The target is a type II toxin-antitoxin system HicB family antitoxin from Euryarchaeota.

Target sequence, possibly one domain of the protein: MPEVLLNLKIEKLEEGGYLATSEELQGLVAQGRTIAETLEIAQDVARKLIESYQEHGDPLPFDLSETEANTKYSVKIPVGVV

Starting nanobody, numbered sequentially along the chain: QVQLVESGGGLVQAGGSLRLSCAASGSISSFYNSGWYRQAPGKQRELVAAINVGDYTVYADSVKGRFTLSRDNAKNTVYLQMNSLKPEDTAVYYCNVVADVVYWGQGTQVTVSS

The two are predicted to dock like this:
Amino acid sequence: MPEVLLNLKIEKLEEGGYLATSEELQGLVAQGRTIAETLEIAQDVARKLIESYQEHGDPLPFDLSETEANTKYSVKIPVGVV
Amino acid sequence: QVQLVESGGGLVQAGGSLRLSCAASGSISSFYNSGWYRQAPGKQRELVAAINVGDYTVYADSVKGRFTLSRDNAKNTVYLQMNSLKPEDTAVYYCNVVADVVYWGQGTQVTVSS
């Protein structure tokens, strides 16, 4: 299956944990204990919202961006260290 | 089977208020968030507000300061308090729940007369 790229904003919460939101998919509001968990939840929420739009025949509120051959993507990943 | 039932829509004069309710029947597994969307004739369905399990809320810019989203977990219900209504708020309002799948209600009409 093709992957699409979605921009997220991740905010560390004062009480602990992280909140992910997306300007492109404004119904995405995900919260987790770590950045890694928050990203996993955000991916799941995003997939479900996109699938729901498609099932109802609604246009997506943003353009899907597929990955492109010979393009380098620079990302930061959370790494848990003990 | 989960069903979402919206209520509270109707006709109101500009400057008025309405409170929409979205009650869920049945058990919801893996709840992530819930929200309200709206669709005016000839327009795409757009987000109005969403609230997550931790009670963090997001609002569309067009409704910030006028609309308030809240939920009552004991009643499995989310509420949208709509104040200072404008004719531009006229639309069918749909609630959803993002969980094991996305559940949608059938919609409730809100009409704001000038």

All structures and effects described here are computed, and none comes from experiment.

The first round makes the N33L change in CDR1, which seems to help predicted binding. The binder's N33 hydrogen-bonds to the backbone of the target's G27 and V29. Leucine gives up those bonds and rests against V29 instead, so nonpolar contact here is probably worth more than what asparagine offers. The L33 design becomes the reference, the best so far and the base for further changes.

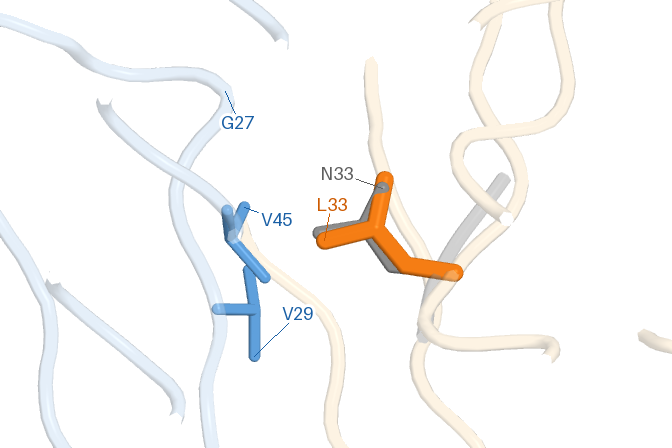
N33L beside the target's G27, V29 and V45, with the old side chain in gray, the new one in orange and target residues in blue. Only one of the repeated predictions is pictured each time, with dashes for its possible hydrogen bonds; a bond that most other predictions lack is treated as absent in the text.

Y32R in CDR1 and A99R in CDR3, assessed together against the target, give about the same predicted affinity. Y32 lies against the target's helix at I41, D44 and V45 and hydrogen-bonds to D44. Arginine still touches I41 and V45 and forms a salt bridge with D44, apparently a fair substitute. Position 99 bonds to the target's K48 through its backbone with either side chain. The reference stays.

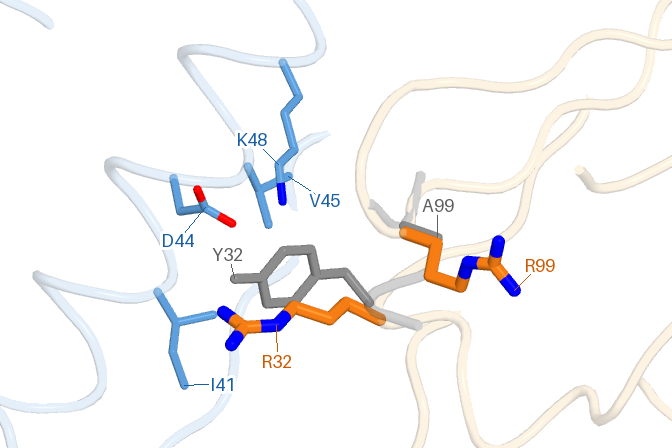
Y32R and A99R with the target's I41, D44, V45 and K48.

The next variant is built from the reference with Y32D and V98Y, and it is predicted to be the weaker binder. Aspartate loses the tyrosine's contacts with the helix and puts a negative charge near the target's D44. In CDR3, Y98 keeps the valine's contacts with the target's K48 and L49 and also reaches V45. Repulsion and lost packing at 32 are the likelier cause, though neither change is tested alone. Both are dropped.

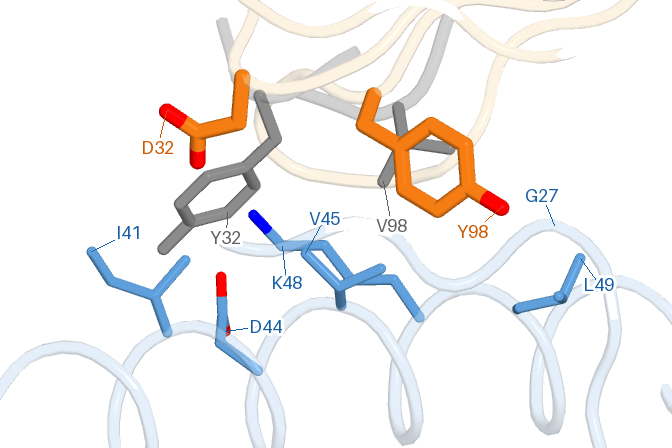
Y32D and V98Y with the target's I41, D44, V45, K48 and L49.

With A99E and V102L in CDR3, affinity is estimated to be lower than that of the reference. E99 keeps the backbone bond to the target's K48 but gains no salt bridge. L102 still touches the target's S52 while shifting from K48 to L49. The binder's V98 loses L49, and its Y32 no longer lies against D44. The larger leucine may disturb the fit along the helix, but the glutamate could also contribute. Neither is kept.

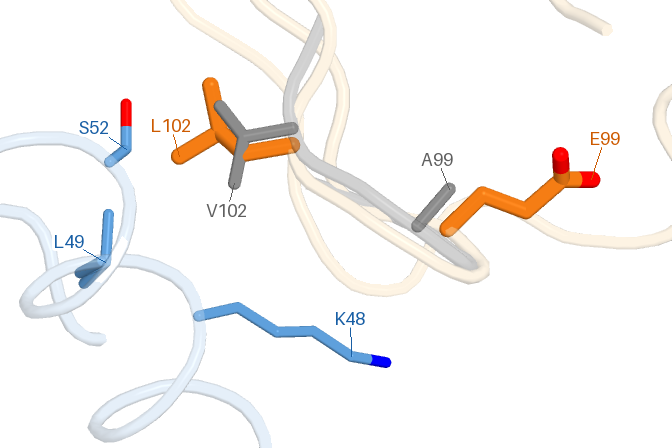
A99E and V102L with the target's K48, L49 and S52.

L33S with N52F in CDR2 is expected to lower affinity sharply. In the reference, both binder residues touch the target's V29, and N52 hydrogen-bonds to Q31 on a target strand. The variant cannot be placed reliably, so its contacts are unknown. Serine may cover too little of V29, while phenylalanine cannot make the side-chain hydrogen bond and may be too bulky. The reference stands.

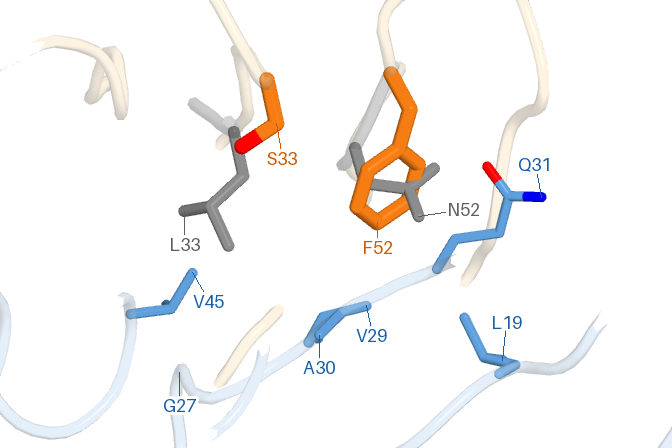
L33S and N52F with the target's G27, V29, A30 and Q31.

The L33Q and N52S changes seem to improve predicted binding. Glutamine restores the hydrogen bonds to the backbone of the target's G27 and V29, keeps the leucine's contact with V29 and extends to V45. The binder's S52 preserves the V29 contact and the Q31 bond with a smaller side chain, and its neighbor V53 now touches Q31. Glutamine plausibly combines the advantages of asparagine and leucine, although this round cannot divide the credit. The pair enters the reference.

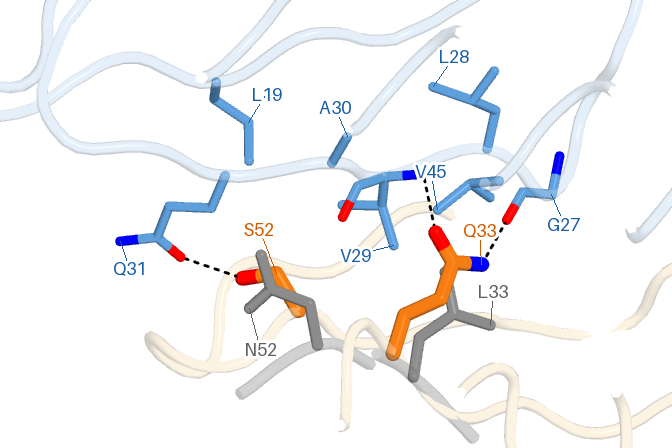
L33Q and N52S with the target's G27, V29, Q31 and V45.

Variant Q33R shows a loss in predicted affinity. Arginine keeps the bond to the target's G27 backbone but loses the bond to V29 and the packing against V29 and V45. The binder's S52 also leaves V29. New framework contacts, from Y37 to the target's Y53 and from R45 to the target's D58, do not make up for this. A long, charged side chain appears ill suited to this largely nonpolar spot, and Q33 stays.

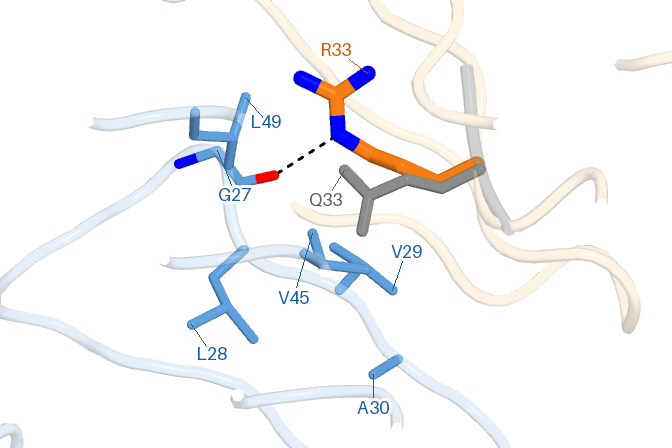
Q33R with the target's G27, V29, V45 and L49.

A variant carrying V53I, Y56G, V98Q and D100R is predicted to bind far more weakly than the reference. No dependable binding position emerges for it. Glycine removes a ring that covers the target's L13, E15, L19 and Q31 and hydrogen-bonds to E15. Glutamine puts a polar group where V98 meets the target's V45, K48 and L49. D100R reverses a charge where the binder's backbone bonds to K48, and V53I adds bulk beside Q31. Any of these could matter, and all are discarded.

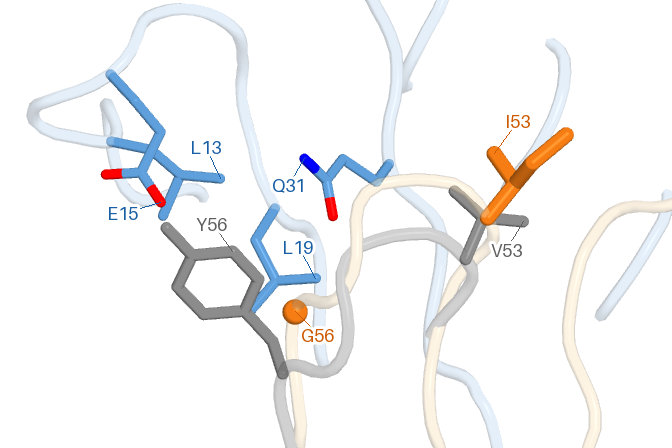
Y56G and V53I with the target's L13, E15, L19 and Q31.

The V101A variant's affinity is estimated to be close to that of the reference. Neither valine nor alanine at this CDR3 position touches the target consistently, which probably explains why trimming the side chain matters so little. The reference keeps V101.

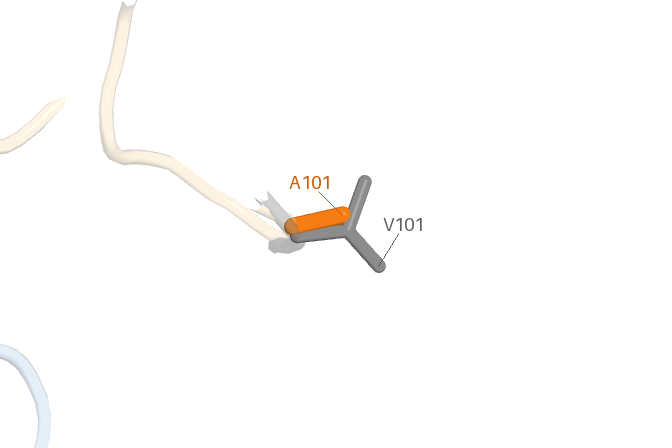
V101A, with no target residue close enough to be drawn.

Q33L in the binder is expected to lower affinity. Leucine still touches the target's V29 and V45 but cannot hydrogen-bond to the G27 and V29 backbone. Nearby, the binder's S52 loses V29 and its V53 loses Q31. The binder's L47 gains a backbone bond to the target's Q26, and contact with L49 passes from V98 to V102. This change isolates position 33 and supports the inference that it does best with packing and hydrogen bonding together. Q33 is retained.

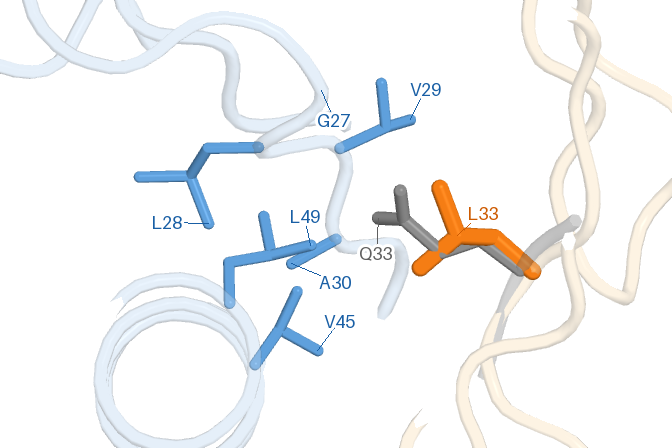
Q33L with the target's G27, V29, V45 and L49.

The S52R and D100F changes seem to hurt predicted binding badly. The variant has no trustworthy placement on the target. In the reference, the binder's small S52 sits against the target's V29 and bonds to Q31, while D100 bonds to K48 through its backbone. As with phenylalanine earlier, a large residue at 52 may not fit, but both cases include a second change that could be responsible. The reference is unchanged.

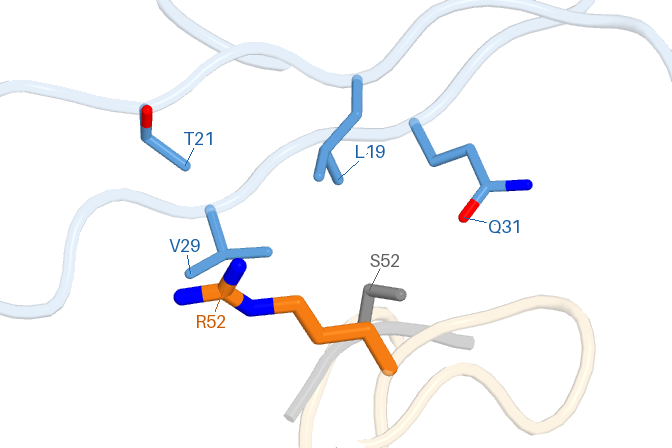
S52R with the target's L19, T21, V29 and Q31.

Y32F, Y56R, V58I and A99R, assessed as a set, give a gain in predicted affinity. F32 keeps the target's I41 and V45 while giving up D44. In CDR2, R56 still lies along the target's L13 and L19, loses Q31 and turns the hydrogen bond with E15 into a salt bridge. I58 adds the target's G27 to the valine's contact with V29, and R99 keeps the backbone bond to K48.

The framework contacts from Y37 to the target's Y53 and from R45 to its D58 reappear, while the binder's V53 loses Q31 and its V98 loses L49. No single change can take the credit from this round, and all four pass into the reference.

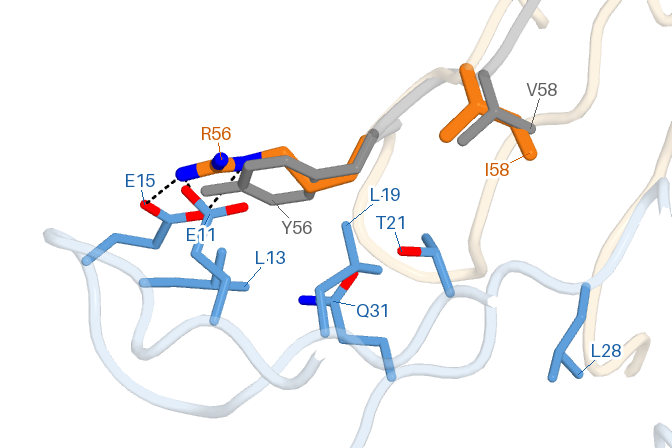
Y56R and V58I with the target's L13, E15, L19 and Q31.

Built from the new reference, a variant with F32P, A50I, G54H and I58L is predicted to be a much weaker binder. Proline keeps the target's V45 but loses I41, and it may distort CDR1. H54 touches the target's Q31 without the backbone bond that glycine makes. I50 adds G27 to the alanine's contact with V29, but L58 loses G27 and the binder's S52 loses V29. The damage may be spread over both loops, and none of the changes is kept.

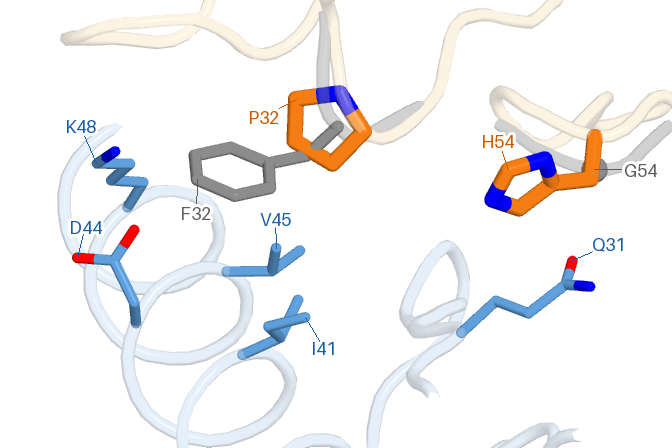
F32P and G54H with the target's Q31, I41, D44 and V45.

With R56N, affinity is estimated to be about that of the reference. Asparagine keeps the contacts with the target's L13 and L19 and replaces the E15 salt bridge with hydrogen bonds to E15 and Q31. A positive charge therefore seems unnecessary, provided the side chain covers the leucines and offers E15 a polar partner. R56 stays.

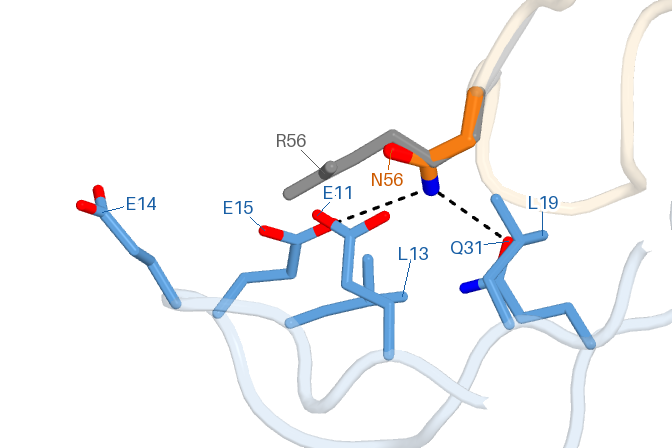
R56N with the target's L13, E15, L19 and Q31.

I58V is expected to reduce affinity for the target. Valine holds the target's V29 but no longer reaches G27, which the binder's A50 now touches. The framework contacts from Y37 to the target's Y53 and from R45 to its D58 also disappear. Isoleucine's extra carbon may help seat the binder, and this reversal suggests that V58I contributes to the earlier gain. I58 remains.

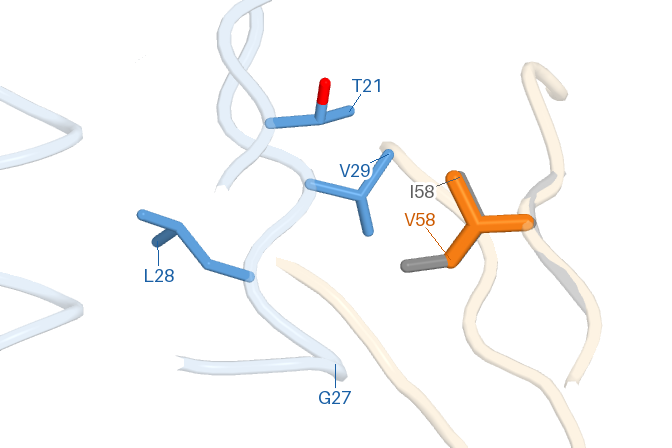
I58V with the target's T21, G27, L28 and V29.

The Q33R and S52P changes seem to weaken predicted binding. Arginine touches the target's G27 and V29 and bonds to the G27 backbone, but again loses V45 and the V29 bond. Proline lies against the target's V29, A30 and Q31 without serine's hydrogen bond to Q31. The binder's F32 also loses I41, and its I58 loses G27. Since Q33R is unfavorable alone, the proline's share is uncertain. Neither is adopted.

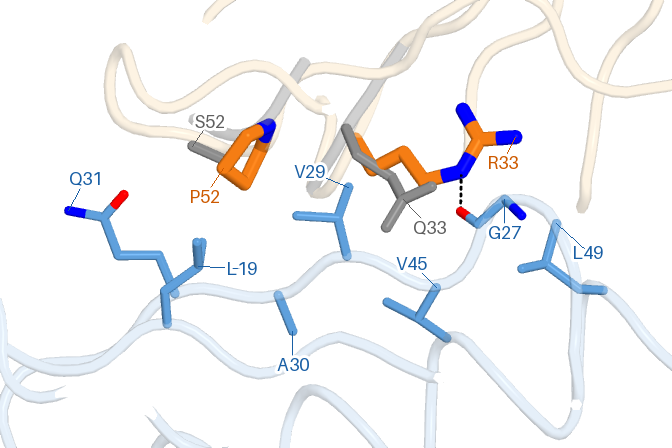
Q33R and S52P with the target's G27, V29, A30, Q31 and V45.

The best design overall is the reference set in round twelve. It differs from the start by Y32F, N33Q, N52S, Y56R, V58I and A99R, and is predicted to bind far better, with a confidently modelled interface.

Final sequence: QVQLVESGGGLVQAGGSLRLSCAASGSISSFFQSGWYRQAPGKQRELVAAISVGDRTIYADSVKGRFTLSRDNAKNTVYLQMNSLKPEDTAVYYCNVVRDVVYWGQGTQVTVSS

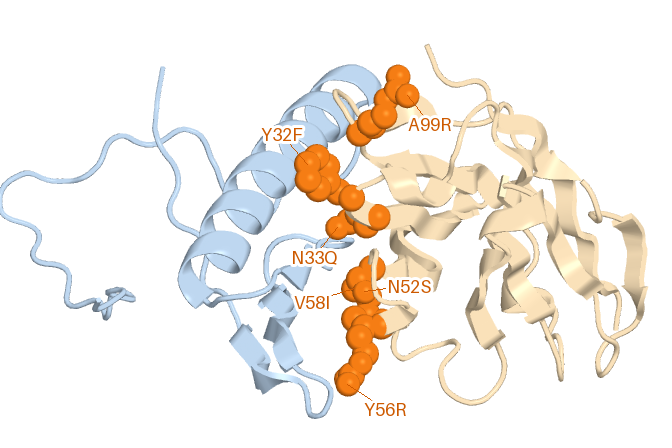
The whole final complex, with the target in pale blue, the binder in pale orange and the side chains that differ from the start as orange spheres.

The predictions favor a binder that fits closely around the target's G27, V29 and Q31. The firmest evidence is for glutamine at binder position 33, which bonds to the target's backbone while covering V29 and V45, and for isoleucine at 58, which spans G27 and V29. The best design also has a small hydrogen-bonding residue at 52 and glycine at 54, both engaging Q31. At 56, arginine and asparagine serve about equally against the target's L13, L19 and E15.

Along the target's helix, the predictions favor a side chain at 32 large enough to cover I41 and V45, with a bond to D44 apparently optional. The best design keeps valines at 98 and 102 against the stretch from V45 to the target's S52, and a backbone bond from 99 to K48. Its framework residues Y37, Q44, R45, L47 and W104 also touch the target but are never varied, while position 101 appears to matter little.

The predictions argue directly against arginine or leucine in place of Q33 and valine in place of I58. Aspartate or proline at 32, bulky residues at 52 and glycine at 56 also look best avoided, though each appears only alongside other changes.